# Reading an antibody interface on pyridoxamine 5-phosphate oxidase

The starting design was an antibody Fv set against a Pseudomonadota pyridoxamine 5-phosphate oxidase, possibly just one domain of it.

Target: MITDEHLPALQGMFPSWITTVSNDGEPNTTVISQIWHVNDTEVALSFQFFNKTKKNISQNPFAFATITNPASFDAYTLELEYNRTESEGDLFDEMDMKLEAIASMSGMSGIFELRGADIYTVLSISKNNL

Starting design: VH: EVQLEQSGAELMKPGASVKISCKATGYPIIRLSIEWIKQRPGHSLEWIGEIIPLNGETYYNEKVKGKVTFTADASSNTAYMQLSSLTSEDSAVYYCARDKGALDYWGQGTTLTVSS VL: DIELTQSPATLSVTPGDSVSLSCRASQSIYNELHWYQQKSHESPRLLIKYAKQRMSGIPSRFSGSGSGTDFTLSINSVETEDFGVYFCQQNRDLPLTFGGGTKLDIK

A model of the two together, with the target as the first chain:
């Protein structure tokens, strides 16, 4: 599902957008701090706080994310389904370390802590026409 | 070491208001959300709501809508919960807890007694 | 609201016994289930997060298992310091909810 073409957009370096919908049909689009490649069919997201996006996902586990290759500006839309949260392991440690690195570069060292790596199954990937 | 220290026990009359404090040491309070939990004798733990001290966003249990207000003060590293229009149903132990996915540190609890 | 049902309500054991405490969710909460211990006159203490991850400083005799709707906290060879009330809690959806608790008593 995920190929070499997509990997530059899944390095966790740039903010991505996620769109979720409550069971009442109310949409919410927000910026997430990290979206990471896990394997050929999975990505990891981080949410710093419980918010409308997390609540929508808990009511409806499907979401859409927009990711962008930072060099080419190619953009992709991912259809996602929540699977599990990981709170330890190599992926979690790498995400936690990179979150602190990004915070330090922005003058916000020590302000954020990773709560968990939320693992999502990628149902489809489509390239956006810009 | 992370610690959450709550204000002391309160004895209040019906109809009054009370403000319970939760002071964090060992980490900046803006880093993680704070959850508030109620425990009445003979009952389980009940979630009251959450505050995100970084931006002041709050989420309340519908059961306490209009009863409770959360605030936080980053300069004093303290979160607050105000309860209004007190009744005997508000008599309980109230906890604040730090939310890092699970509630990893809890305050010592504040006992509120509302007497008739 | 997601209901968590704990069983049994009370479990009386002798030190050295091994026990299992059950928590059942009214809908799938994936692995977003956490276990706490509350001793008399104390605040709750986090034992296990995300169903299976034991917190630092928690004895290895404690372990968690399960996913979806059925979860278990196991204590191998109960010690006298383990007596108290155990709560499960979910953070899959708001409101956050707790189980009714299981009291672990000395027989």
């Amino acid at each position: 599902m995920i190929t070499d073409e997509h990997l530059p957009a899944l390095q966790g370096m740039f903010p991505s957008w996620i769109t979720t919908v409550s069971n009442d049909g109310e949409p919410n689009t927000t910026v997430i701090s990290q979206i990471w490649h896990v394997n050929d069919t999975e990505v990891a997201l981080s949410f710093q706080f419980f918010n409308k996006t997390k609540k929508n996902i808990s009511q409806n586990p499907f979401a859409f994310a927009t990711i962008t290759n930072p060099a080419s500006f190619d953009a992709y839309t991912l259809e996602l389904e929540y699977n599990r949260t990981e709170s330890e392991g190599d992926l979690f440690d790498e995400m936690d370390m990179k979150l602190e690195a990004i915070a330090s570069m922005s003058g916000m060292s020590g302000i954020f802590e990773l709560r968990g790596a939320d693992i999502y199954t990628v149902l489809s990937i489509s390239k956006n026409n810009l | 070491e992370v610690q959450l220290e709550q204000s002391g026990a309160e004895l209040m009359k019906p109809g009054a208001s009370v403000k319970i404090s939760c002071k964090a040491t060992g980490y900046p309070i803006i880093r993680l959300s704070i959850e508030w939990i109620k425990q009445r004798p003979g009952h389980s733990l009940e979630w009251i709501g959450e505050i995100i001290p970084l931006n002041g966003e709050t989420y309340y249990n519908e059961k306490v809508k209009g009863k409770v207000t959360f605030t936080a003060d980053a300069s004093s590293n303290t979160a607050y919960m105000q309860l209004s229009s007190l009744t005997s149903e508000d008599s309980a132990v109230y906890y604040c807890a730090r939310d890092k996915g699970a509630l990893d540190y809890w305050g010592q609890g504040t006992t509120l007694t509302v007497s008739s | 609201d997601i209901e968590l049902t704990q069983s049994p309500a009370t479990l009386s054991v002798t030190p050295g016994d091994s026990v299992s405490l059950s928590c059942r969710a009214s809908q799938s909460i994936y692995n977003e289930l956490h276990w706490y211990q509350q001793k008399s006159h104390e605040s709750p203490r986090l034992l296990i997060k995300y169903a299976k991850q034991r917190m630092s400083g928690i004895p290895s005799r404690f372990s968690g298992s399960g996913s979806g709707t059925d979860f278990t906290l196991s204590i191998n060879s109960v010690e006298t310091e383990d007596f108290g009330v155990y709560f499960c809690q979910q953070n899959r959806d708001l409101p956050l909810t707790f189980g009714g608790g299981t009291k672990l008593d000395i027989k």

Numbering runs sequentially along each chain. The heavy chain covered the target's F49 and its G110 to R115 stretch. The light chain lay along the strand from Y82 to T85, the following loop and the helix bearing S58. All structures, and all verdicts on whether binding rose, fell or held, came from computation rather than measurement.

## Variant 1

The replacements were R to Q at heavy-chain position 31, E to N at light-chain 32 and R to F at light-chain 92. R31 and E32 had formed salt bridges with target E113 and K54 respectively, while R92 contacted I57, S58 and Y82.

The complex was predicted to form far more readily, and this became the working design. Both bridges disappeared, but Q31 and N32 kept hydrogen bonds to target G110 and Y82. F92 rested against S58 and Y82, plausibly relieving repulsion between the old arginine and K54. Heavy-chain S33 and E50 also engaged target R115. No single replacement could be credited.

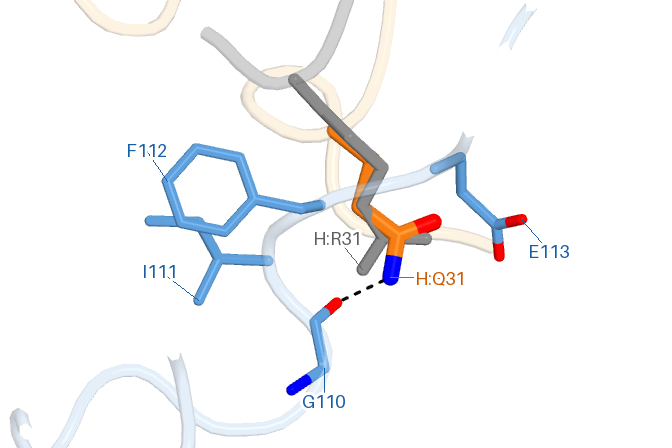
Heavy-chain R31Q beside target G110 to E113, with the old side chain gray, the new one orange and the target blue. In every panel, a dashed line is a polar contact in that particular model; the text counts only contacts that most of the models share.

## Variant 2

This combined P to S at heavy-chain 28, E to Y at heavy-chain 50 and Y to M at light-chain 30. P28 had grazed target G110, E50 paired with R115, and Y30 lay against Y82 and N83.

As modelled, this was a much weaker binder and was dropped. No reliable pose emerged, so losing the acid or the aromatic ring was only a possible explanation.

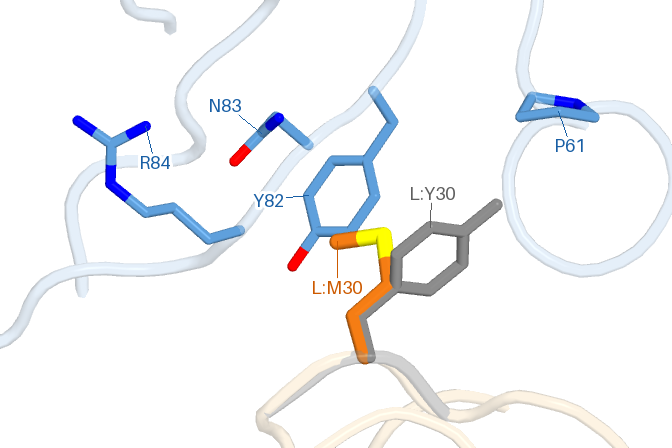
Light-chain Y30M, overlaid on the earlier pose, near target P61, Y82, N83 and R84.

## Variant 3

The heavy chain took Q to M at position 31 and G to Q at 101. Q31 had hydrogen-bonded to the target's G110 backbone, and G101 had only brushed R115.

The pair made the binder less sticky in the prediction and was discarded. M31 kept its packing but lost the hydrogen bond, while Q101 reached target S87. Heavy-chain S33 and E50 let go of R115, suggesting a disturbed polar network.

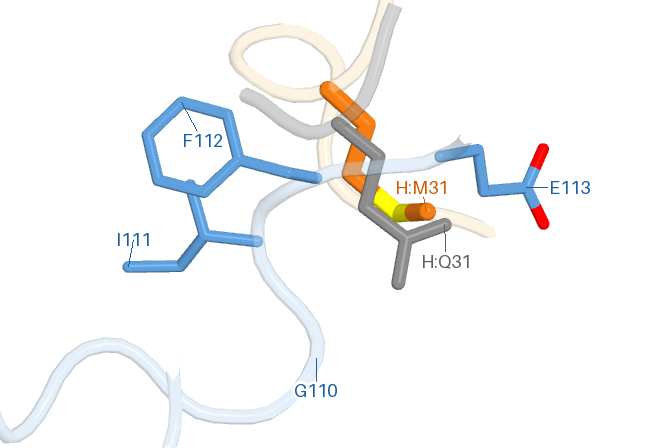
Heavy-chain Q31M beside target G110 to E113.

## Variant 4

Next came L to R at heavy-chain 32, S to D at heavy-chain 33 and Y to M at light-chain 50. The old residues had touched target E113, R115, and T85 with S87, respectively.

One would have expected weaker binding, so the working design stayed. R32 bridged to E113, D33 bridged to R115, and M50 retained the tyrosine's neighbors. However, heavy-chain E50 lost its R115 bridge, so D33 may merely have displaced an existing partner.

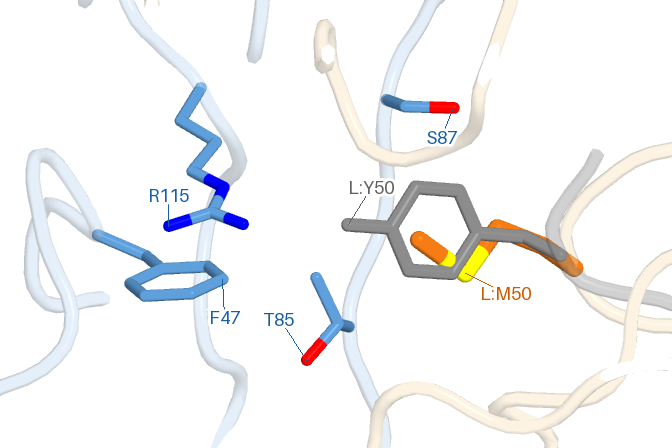
Light-chain Y50M among target F47, T85, S87 and R115.

## Variant 5

The heavy-chain replacements were E to A at position 50, I to R at 52 and G to R at 101. E50 and G101 had faced target R115, and I52 had leaned on F49.

The complex was predicted to form less readily, and nothing was kept. A50 made no lasting contact, R52 still met F49, and R101 pressed against R115 and G116. Removing an acid while adding a positive charge probably suited the target's arginine poorly.

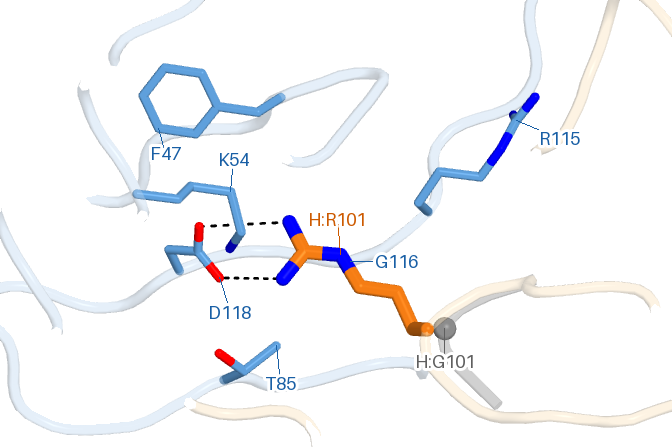
Heavy-chain G101R with target F47, K54, T85, R115, G116 and D118.

## Variant 6

This tried E to R at heavy-chain 50, L to S at 54 and G to R at 101. Positions 50 and 101 bordered target R115, while L54 had covered I111 and F112.

The modelled variant was a weaker binder and was set aside. R50 and S54 scarcely reached the target. R101 touched target S87, F92 and R115 and bonded to the L114 backbone, apparently too little to offset the lost salt bridge and hydrophobic cover.

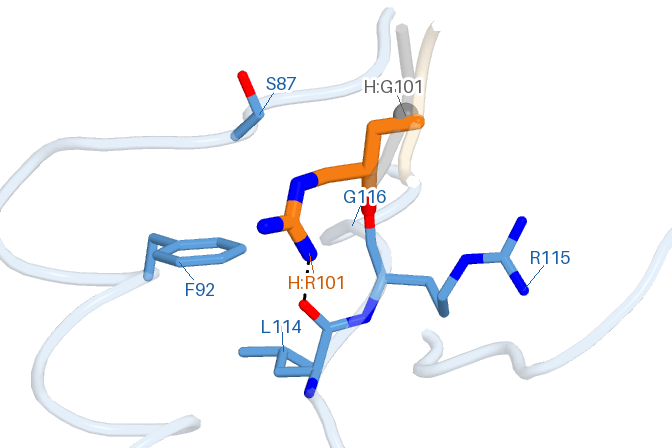
Heavy-chain G101R with target S87, F92, L114, R115 and G116.

## Variant 7

Here the replacements were E to W at heavy-chain 35, N to Y at light-chain 32 and Y to L at light-chain 50. E35 had paired with target R115, N32 bonded to Y82, and Y50 covered T85 and S87.

They left the binder far less sticky by prediction and were rejected. No dependable pose was found. Large rings may have fitted badly where smaller polar groups had served.

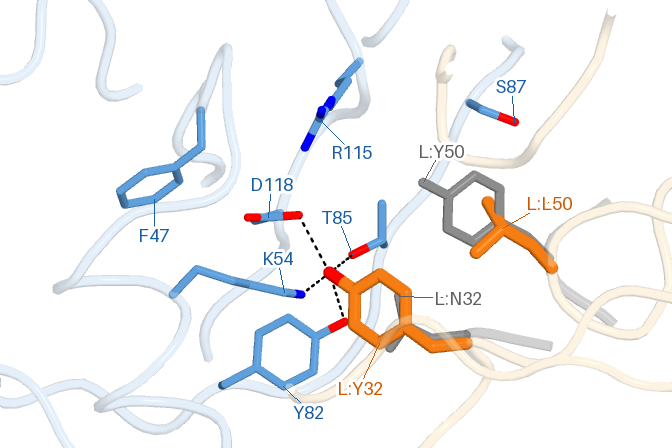
Light-chain N32Y and Y50L near target F47, K54, Y82, T85, S87 and R115.

## Variant 8

This joined L to W at heavy-chain 54, D to Q at heavy-chain 99 and F to M at light-chain 92. L54 had contacted target I111 and F112, D99 bridged to R115, and F92 met S58 and Y82.

Much weaker binding was expected, and the working design stood. Without a trustworthy pose, the lost charge could not be separated from the two changes in shape.

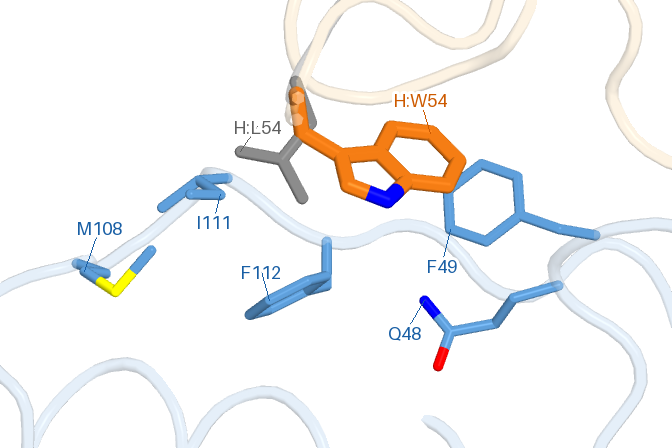
Heavy-chain L54W, overlaid on the earlier pose, near target Q48, F49, M108, I111 and F112.

## Variant 9

K to Q was made at both heavy-chain 100 and light-chain framework position 49. K100 had paired with target E113, and K49 had rested on S87.

The complex was computed to form less readily, so both lysines stayed. Q100 hydrogen-bonded to the L114 backbone and Q49 to S87. These neutral bonds probably did not repay the loss of the E113 bridge and of heavy-chain E50's bridge to R115.

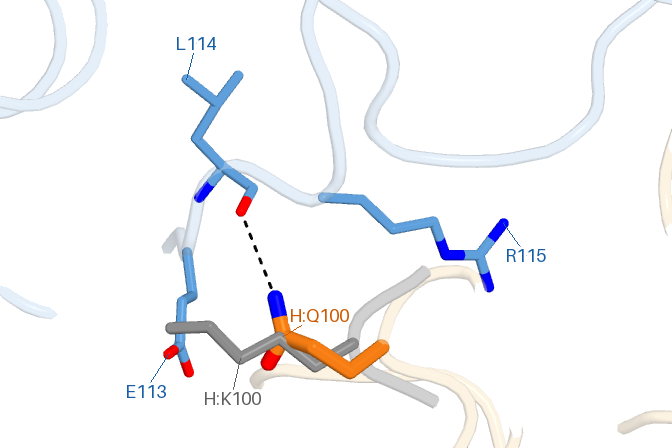
Heavy-chain K100Q beside target E113, L114 and R115.

## Variant 10

The light chain took Q to N at position 53 and D to G at 93. Q53 had bonded to target S87 and touched E88, while D93 engaged K55 and S58.

This modelled as a stronger binder and became the working design. N53 retained only E88, G93 hardly touched anything, and heavy-chain Y59 gained a hydrogen bond to the target's F50 backbone. The contacts did not readily explain the gain, though glycine may have let the loop settle.

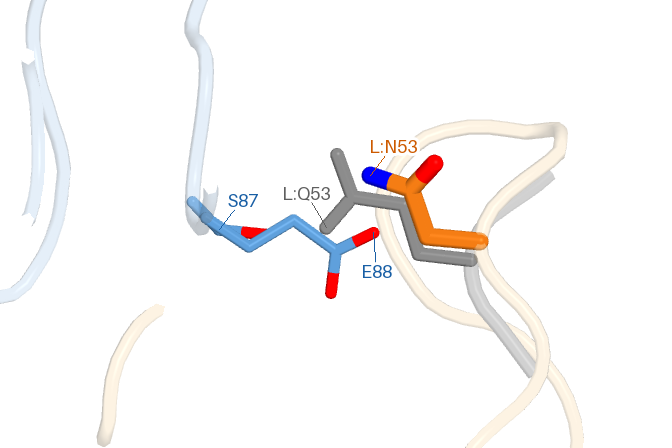
Light-chain Q53N beside target S87 and E88.

## Variant 11

The replacements were D to S at heavy-chain 99 and Y to F at light-chain 30. D99 had bridged to target R115, and Y30 had lain against Y82 and N83.

The binder was predicted to be far less sticky, and neither was kept. F30 preserved the packing, whereas S99 offered R115 only a hydrogen bond. That pointed toward the missing charge, although the tyrosine hydroxyl could also have mattered.

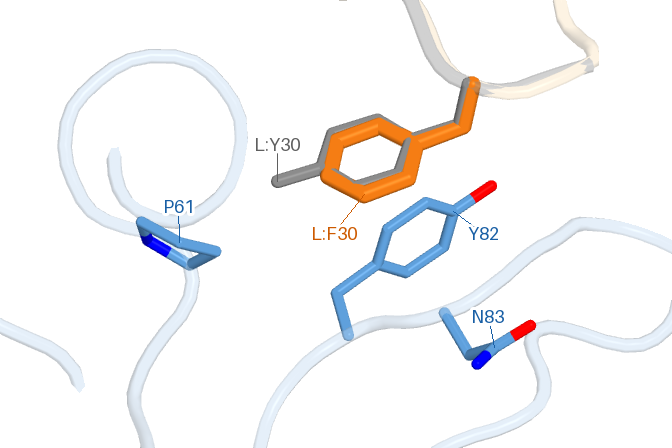
Light-chain Y30F near target P61, Y82 and N83.

## Variant 12

The same sites, facing target R115 and Y82 with N83, received D to E at heavy-chain 99 and Y to M at light-chain 30.

One would have expected far weaker binding, and the variant was dropped. It had no convincing pose despite keeping the charge. Either aspartate's shorter reach mattered, or losing the ring was costly, or both.

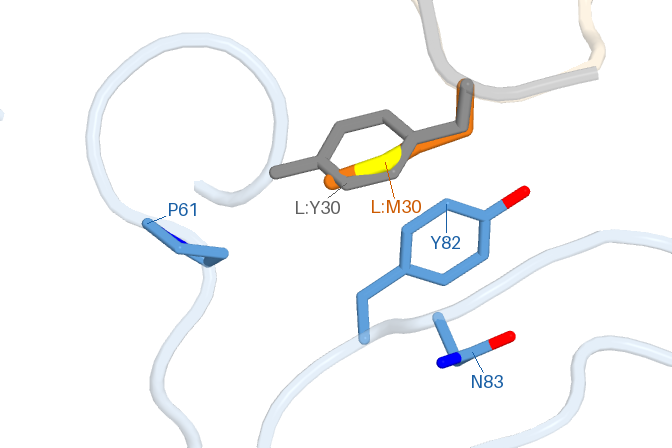
Light-chain Y30M near target P61, Y82 and N83.

## Variant 13

This paired I to N at heavy-chain 52 with N to T at light-chain 91. I52 had leaned on target F49, and N91 had skimmed F47 and F50.

The complex was predicted to form more readily, giving a new working design. N52 still met F49, and T91 had no persistent contact. Heavy-chain Y59 traded its backbone hydrogen bond for packing on target F50, perhaps reflecting a better seating of the loops.

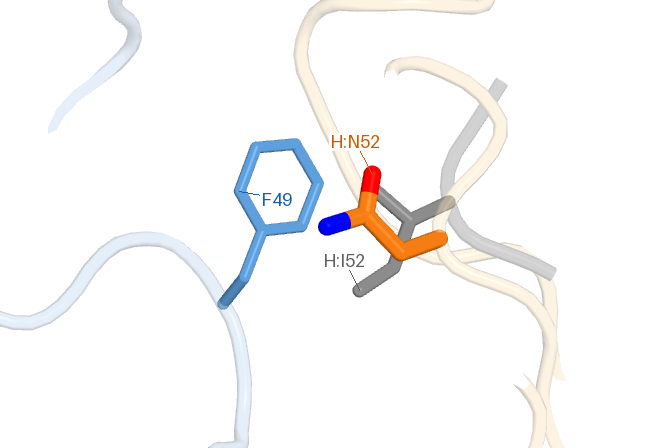
Heavy-chain I52N beside target F49.

## Variant 14

The light chain received K to T at position 52 and L to E at 96. Neither old residue had consistently touched the target.

The modelled binder seemed about as strong, and the working design was retained. Neither new residue made steady contact, which probably explained the indifference.

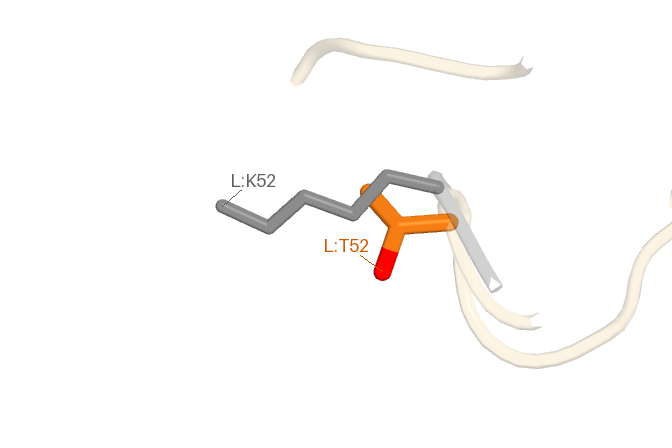
Light-chain K52T, with no target residue close enough to draw.

## Variant 15

The light-chain replacements were N to D at position 31, Y to R at 50 and F to H at 92. N31 had touched target R84 and bonded to the T85 backbone, Y50 covered T85 and S87, and F92 met S58 and Y82.

These made the binder far less sticky in the prediction and were discarded. No pose was credible. Adding charge and polarity along this packed surface may have been responsible.

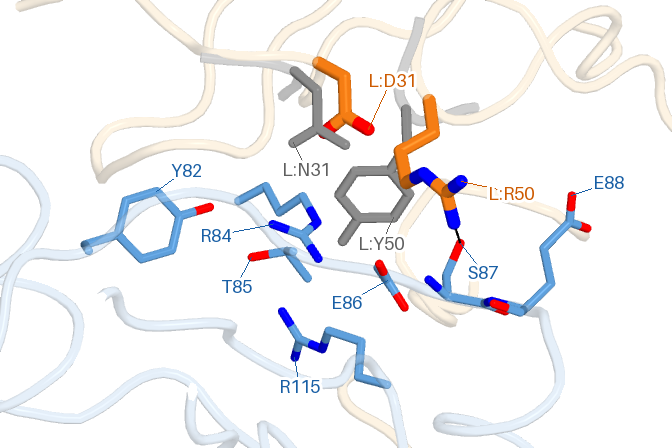
Light-chain Y50R and N31D near target Y82, R84 to E88, and R115.

## What the target wanted

Variant 13 was the best overall, predicted to bind far better than the start and with a confidently modelled interface. It carried heavy-chain Q31 and N52 and light-chain N32, N53, T91, F92 and G93.

Final design: VH: EVQLEQSGAELMKPGASVKISCKATGYPIIQLSIEWIKQRPGHSLEWIGEINPLNGETYYNEKVKGKVTFTADASSNTAYMQLSSLTSEDSAVYYCARDKGALDYWGQGTTLTVSS VL: DIELTQSPATLSVTPGDSVSLSCRASQSIYNNLHWYQQKSHESPRLLIKYAKNRMSGIPSRFSGSGSGTDFTLSINSVETEDFGVYFCQQTFGLPLTFGGGTKLDIK

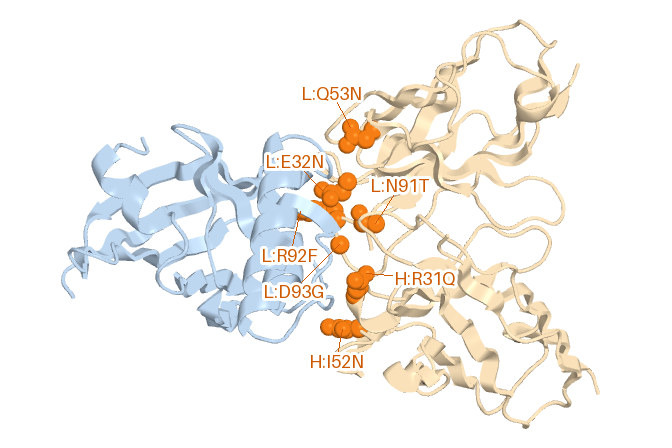
The final complex, with the target pale blue, the binder pale orange and changed side chains as orange spheres.

Replacements always came in groups, so the preferences at single positions remained inferences. On the heavy chain, the predictions favored aspartate at 99 for target R115, lysine at 100 for E113, and a hydrogen-bonding glutamine at 31 for the G110 backbone. Target F49 and F50 were covered by heavy-chain N52, L54 and Y59 and light-chain L94.

On the light chain, they favored aromatics at 30, 50 and 92 against the target's Y82 to S87 stretch and S58. Small neutral amides at 31, 32 and 53 supplied hydrogen bonds to T85, Y82 and S87.

The predictions argued against enlarging heavy-chain G101, stripping the light-chain rings, or removing the heavy-chain acids at 35 and 50, although neither acid was among the final model's main contacts. Adding salt bridges did not by itself improve predicted binding, especially when the existing arrangement around R115 was disturbed.